Mutating a nanobody against a Legionella anisa histidine kinase

Target, the histidine kinase (possibly one domain of it): MQKINEHTDLLKNKIDSIFKYAAQEKITEKPTDIHNLITEIISLFSYEIKHHKISLILNFQRNAPNFHIDRFQIRHVLFRLLKQCIHTVEKNKLHRAKLEIQTYMDKNTMRILIKSNFLINEEDFENELTYCHTFLDKDSGVLLAELFPHSICFQLKAFQQR

Starting nanobody, numbered sequentially rather than by an antibody scheme: EVQLVESGGGQVETGGSLRLSCQASGSPLSNYAMAWFRQRPGKEREFVATILRSGRITTYGSSVKGRFTISRDNAKSTVYLQMNSLKPEDTAVYYCYAMAPYDESWGQGTQVTVSS

All structures and binding outcomes here come from computer models of the complex, not from measurements.

1. The first mutant carries Ala33→Arg in CDR1, with Thr50→Ser and Arg53→His in CDR2. In the parent, the best design so far, Ala33 touches target Glu146, Thr50 touches target Leu144, and Arg53 rests on target Phe148 while hydrogen-bonding to the Leu147 backbone. Predicted affinity is severely compromised. The mutant cannot be placed reliably, so crowding by Arg33 or loss of the Arg53 contacts can only be suspected.

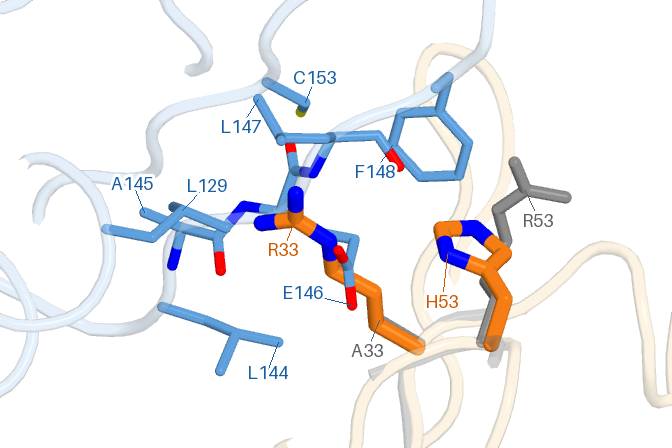
Arg53→His and Ala33→Arg overlaid on the parent's pose near target Leu144, Glu146 and Phe148, with old side chains gray, new ones orange and target residues blue. Only one of the repeated predictions is pictured each time, with dashes for its possible hydrogen bonds; only those that persist from model to model count as bonds in the text.

2. Ala33→Ser comes with Tyr102→Phe in CDR3. Ala33 meets target Glu146, while Tyr102 hydrogen-bonds to target Gln102 and Lys115 and lies against target Tyr104 and Leu113. Once these are introduced, the nanobody becomes a weaker binder in the model. Ser33 gains a hydrogen bond to Glu146; Phe102 keeps only the Tyr104 and Leu113 contacts. Either mutation could be responsible.

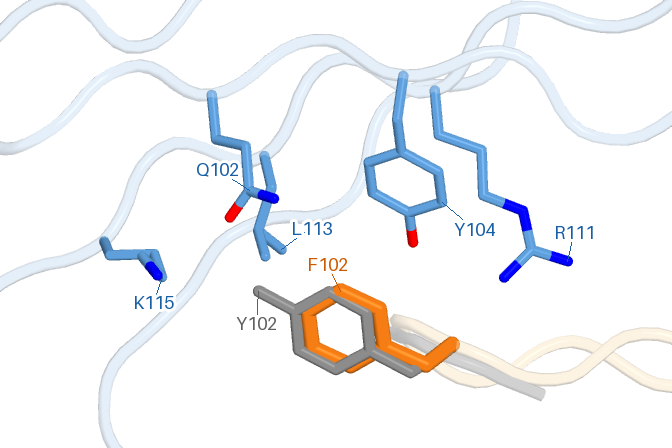
Tyr102→Phe beside target Gln102, Tyr104, Leu113 and Lys115.

3. Ala33→Leu joins Ile57→Tyr and Thr59→Ile in CDR2. The old residues touch target Glu146, Glu126 and His133 respectively, Thr59 through a hydrogen bond. Should these be adopted, the target is expected to be held more weakly. Leu33 also reaches target Leu144, and Tyr57 hydrogen-bonds to Glu126, but Ile59 has no hydroxyl to offer His133. That loss may outweigh the gains.

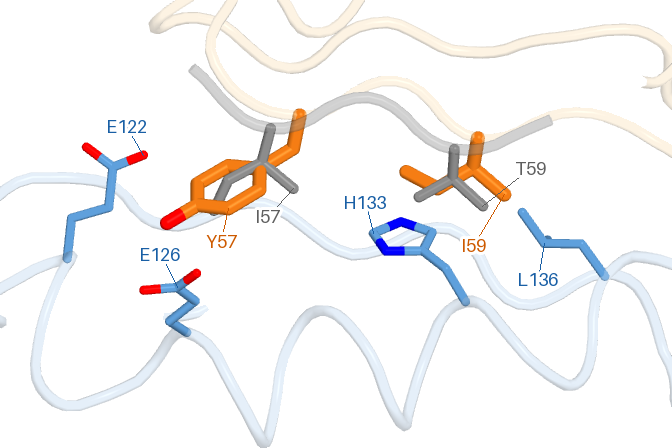
Ile57→Tyr and Thr59→Ile near target Glu122, Glu126 and His133.

4. Here Ala33→Leu accompanies Pro28→Thr in CDR1 and Asp103→Ser in CDR3. Ala33 touches target Glu146, Pro28 makes no lasting contact, and Asp103 only grazes target Arg111. Predicted affinity improves, and this mutant becomes the parent. Leu33 spans target Leu144 and Glu146, the Ser103 backbone hydrogen-bonds to Arg111, and Thr28 still makes no lasting contact. Extra hydrophobic burial and the backbone bond are both plausible contributors.

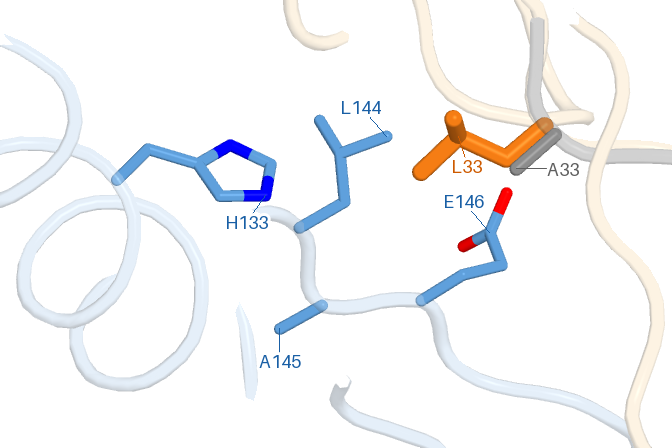
Ala33→Leu beside target Leu144 and Glu146.

5. Glu104→Asp shortens a CDR3 residue that forms a salt bridge with target Arg111 but also sits near the negative target Asp106. With it, the modelled binder is neither appreciably tighter nor weaker, and the parent stays. Asp104 keeps both the attraction and the repulsion, which probably explains the tie, although binder Ser103 loses its backbone bond.

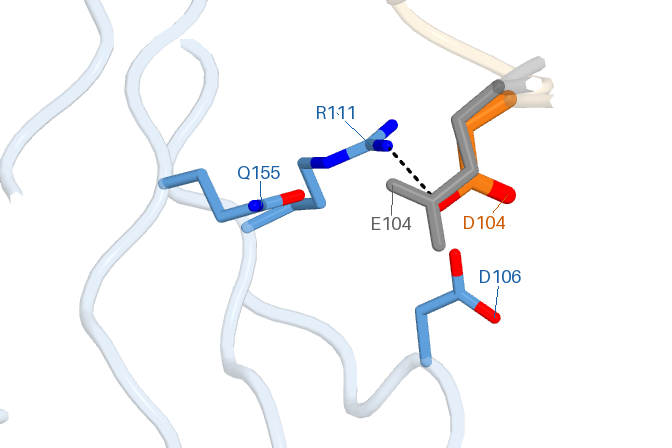
Glu104→Asp with target Asp106, Arg111 and Gln155.

6. Leu52→Val and Arg56→Lys both fall in CDR2. Leu52 contacts target Leu129 and Glu146, and Arg56 forms salt bridges with target Glu122 and Glu126. With this pair, the target is predicted to be held more tightly, so both carry forward. Val52 keeps the same partners, Lys56 merely brushes Glu122, and binder Ile57 shifts from the two glutamates to Leu129. The salt bridges seem dispensable, and a smaller residue 52 may let the loop settle better.

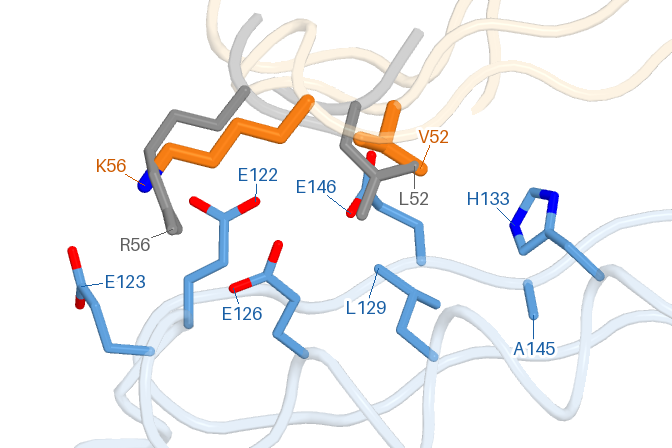
Leu52→Val and Arg56→Lys among target Glu122, Glu126, Leu129 and Glu146.

7. Val52→Leu restores the longer side chain where valine touches target Leu129 and Glu146. Predicted affinity is compromised, which isolates a preference for valine. Leu52 reaches nothing new, while binder Ile57 returns to the target's glutamates and binder Thr59 loses target Leu136. The extra bulk probably shifts its neighbours into less useful positions.

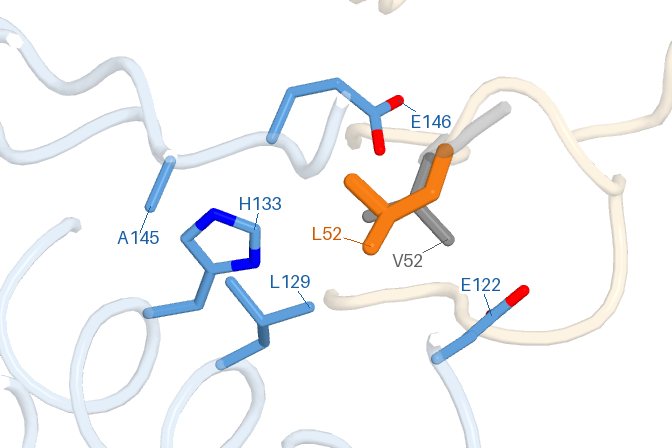
Val52→Leu near target Leu129, His133 and Glu146.

8. Thr59→Asp and Tyr102→Lys introduce charges. Thr59 hydrogen-bonds to target His133 and touches Leu136; Tyr102 sits among target Gln102, Tyr104, Leu113 and Lys115. Once both are in, the nanobody is predicted to be a far weaker binder. No dependable bound structure emerges. An acid beside Leu136 or a lysine facing Lys115 could each be costly.

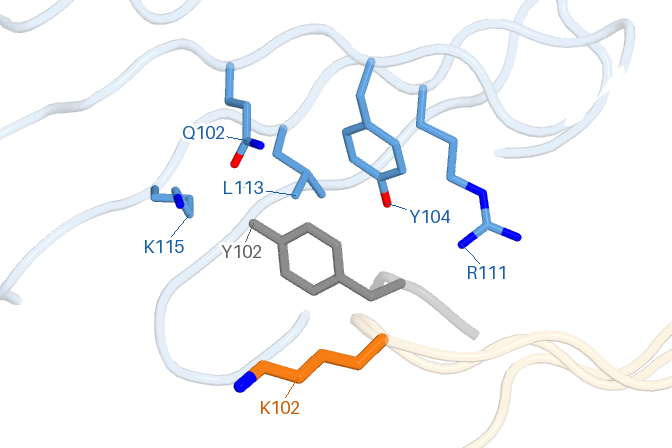
Tyr102→Lys overlaid on the parent's pose near target Tyr104, Leu113 and Lys115.

9. This mutant combines Lys56→Pro, Thr59→Val and Ser103→Asp. Lys56 skims target Glu122, Thr59 engages target His133 and Leu136, and the Ser103 backbone bonds to target Arg111. Should they be adopted, the target is expected to be held much more weakly. Pro56 makes no persistent contact, Val59 touches His133 without bonding to it, and Asp103 hardly reaches Arg111. The lost hydrogen bonds or a proline-constrained loop may be to blame, despite a new salt bridge from binder Arg53 to Glu122.

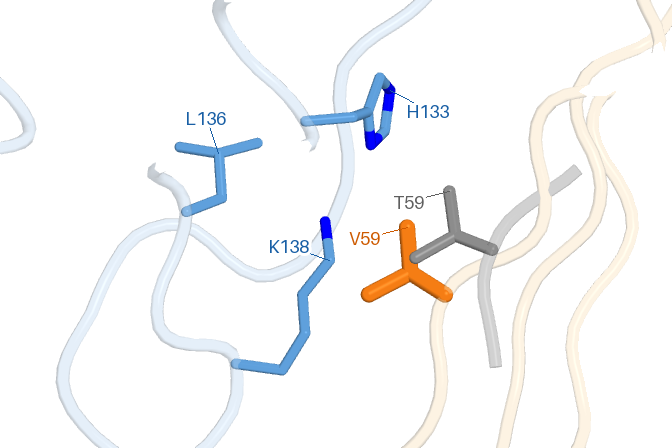
Thr59→Val with target His133, Leu136 and Lys138.

10. Leu33→Ala and Val52→Leu are combined with Met99→Phe in CDR3. Leu33 covers target Leu144 and Glu146, Val52 meets target Leu129 and Glu146, and Met99 lies against target Arg111, Leu144, Cys153 and Gln155. Predicted affinity falls sharply. Ala33 gives up Leu144, Leu52 adds target His133, and Phe99 trades Gln155 for target Ala145 and Glu146. Leu52 is already unfavorable alone, and a rigid ring may fit these strands less well than flexible methionine.

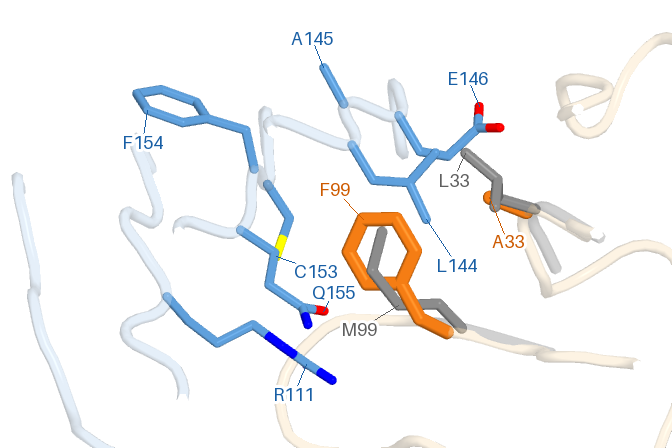
Met99→Phe and Leu33→Ala near target Arg111, Leu144, Glu146 and Cys153.

11. Arg53→Phe is paired with Pro101→Ile in CDR3. Arg53 lies along target Glu146 and Phe148, bonding to Glu146 and the Leu147 backbone, while Pro101 rests against target Leu113 and Phe148. The nanobody becomes a much weaker binder in the prediction. Phe53 keeps only its backbone bond to Glu146, and binder Thr50 and Thr59 lose contacts too. Ile101 retains proline's partners and adds a backbone bond to target Arg111, so the missing arginine is the likelier cause, though proline's rigidity may also matter.

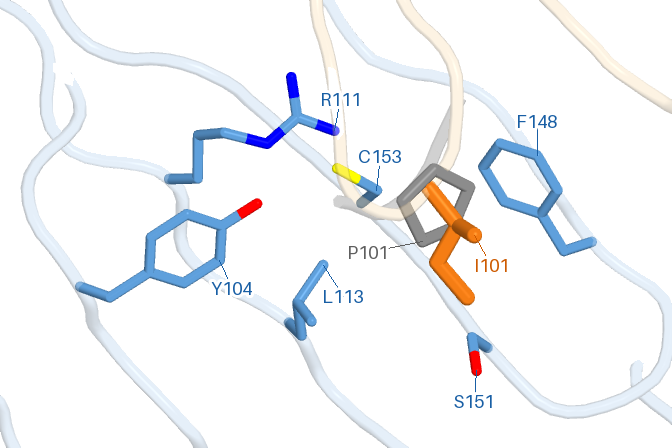
Pro101→Ile beside target Arg111, Leu113 and Phe148.

12. Leu33→Pro alone replaces the side chain covering target Leu144 and Glu146. Should it be adopted, the model expects a far weaker hold on the target, and it finds no convincing binding arrangement. Proline lacks leucine's reach and a backbone NH, so it may distort the end of CDR1 as well as uncover Leu144.

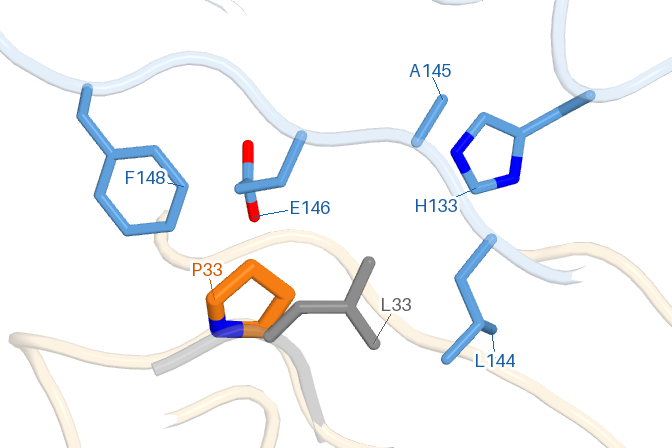
Leu33→Pro overlaid on the parent's pose near target Leu144 and Glu146.

13. Next come Leu33→Phe, Thr59→Val and Tyr102→Phe. Leu33 contacts target Leu144 and Glu146, Thr59 bonds to target His133, and Tyr102 bonds to target Gln102 and Lys115. Predicted affinity is heavily compromised, and the complex is too uncertain to inspect. The ring at 33 may be too bulky, but the missing hydroxyls cloud the picture.

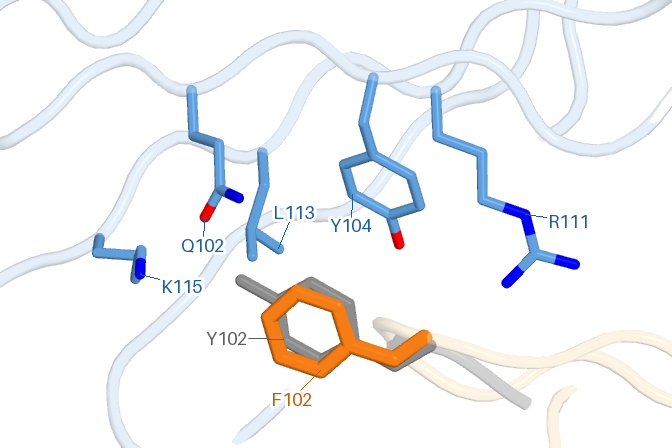
Tyr102→Phe among target Gln102, Tyr104, Leu113 and Lys115.

14. Tyr102→Val removes both the ring lying against target Tyr104 and Leu113 and the hydroxyl bonding to Gln102 and Lys115. Once it is introduced, the modelled binder is about as tight as the parent, which is retained. Val102 makes only glancing contact, and binder Arg53 gains a salt bridge to target Glu122 as other contacts lapse. The contacts don't explain this tolerance, but it cautions against blaming the earlier losses on removing tyrosine.

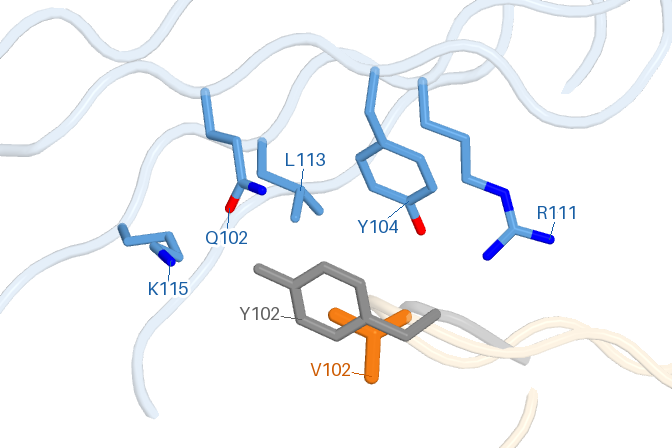
Tyr102→Val near target Tyr104, Arg111 and Leu113.

15. Leu33→Asp, Thr50→Lys and, in CDR3, Tyr97→Phe all change residues touching target Leu144. Leu33 also meets target Glu146, and Tyr97 hydrogen-bonds to target Gln155. With these, the target is predicted to be held far more weakly. No trustworthy pose results, but burying charges around a leucine, with Asp33 also facing Glu146, is a likely problem.

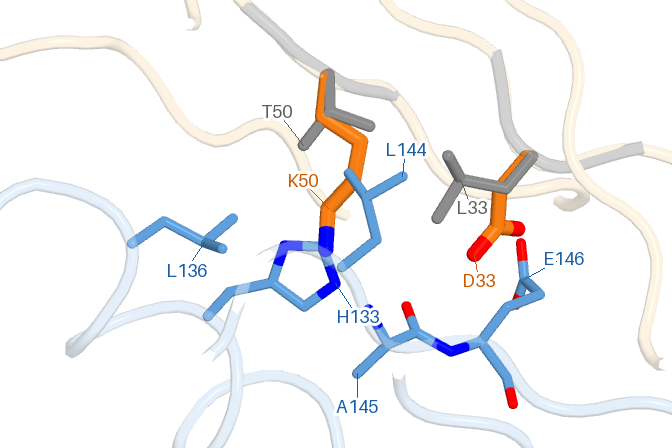
Thr50→Lys and Leu33→Asp overlaid on the parent's pose near target His133, Leu144 and Glu146.

16. Glu104→Asn removes the charge that pairs with target Arg111 and sits close to target Asp106. Predicted affinity improves, and the mutation is kept. Asn104 gives up the salt bridge and hydrogen-bonds to Asp106, while binder Arg53 and Lys56 pair with target Glu122 and Glu126. Since the similarly sized aspartate made little difference, turning repulsion into a hydrogen bond is the likely benefit.

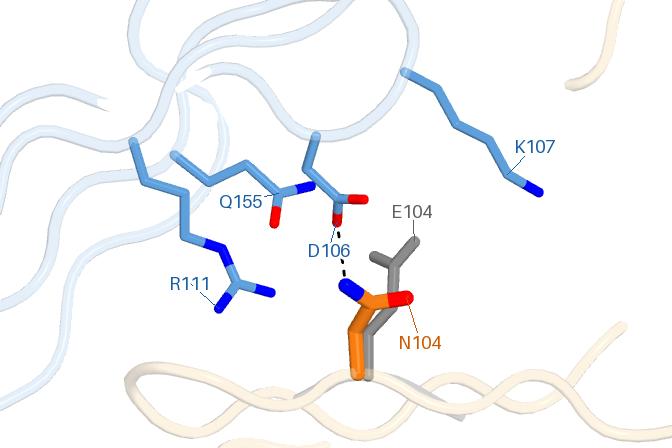
Glu104→Asn with target Asp106, Arg111 and Gln155.

Mutant 16 is the best overall, with a confidently modelled interface and far better predicted binding than the start. It carries Pro28→Thr, Ala33→Leu, Leu52→Val, Arg56→Lys, Asp103→Ser and Glu104→Asn.

Final sequence: EVQLVESGGGQVETGGSLRLSCQASGSTLSNYLMAWFRQRPGKEREFVATIVRSGKITTYGSSVKGRFTISRDNAKSTVYLQMNSLKPEDTAVYYCYAMAPYSNSWGQGTQVTVSS

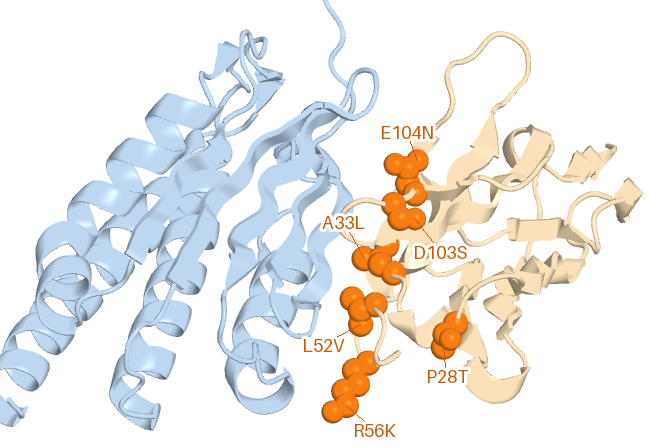
The whole final complex, with the target pale blue, the binder pale orange and side chains that differ from the start as orange spheres.

The predictions favor uncharged cover for target Leu144, supplied by binder Leu33, Thr50, Tyr97 and Met99, with Pro101 against target Leu113 and Phe148. Binder Arg53 suits the target's Glu146 to Phe148 stretch, and the backbones of binder Ala100 and Ser103 bond to target Arg111. The clearest preferences, from single mutations, are for compact valine over leucine at binder position 52, beside target Leu129, and a neutral hydrogen-bond donor at 104, facing target Asp106. Binder position 102 accepts valine despite tyrosine's extensive contacts.

The predictions disfavor proline at binder position 33 and an acid at 104. Charged or aromatic residues at 33, and replacements for binder Thr50, Arg53, Thr59, Met99 or Pro101, also fare poorly, though only in combinations, so those warnings are less certain.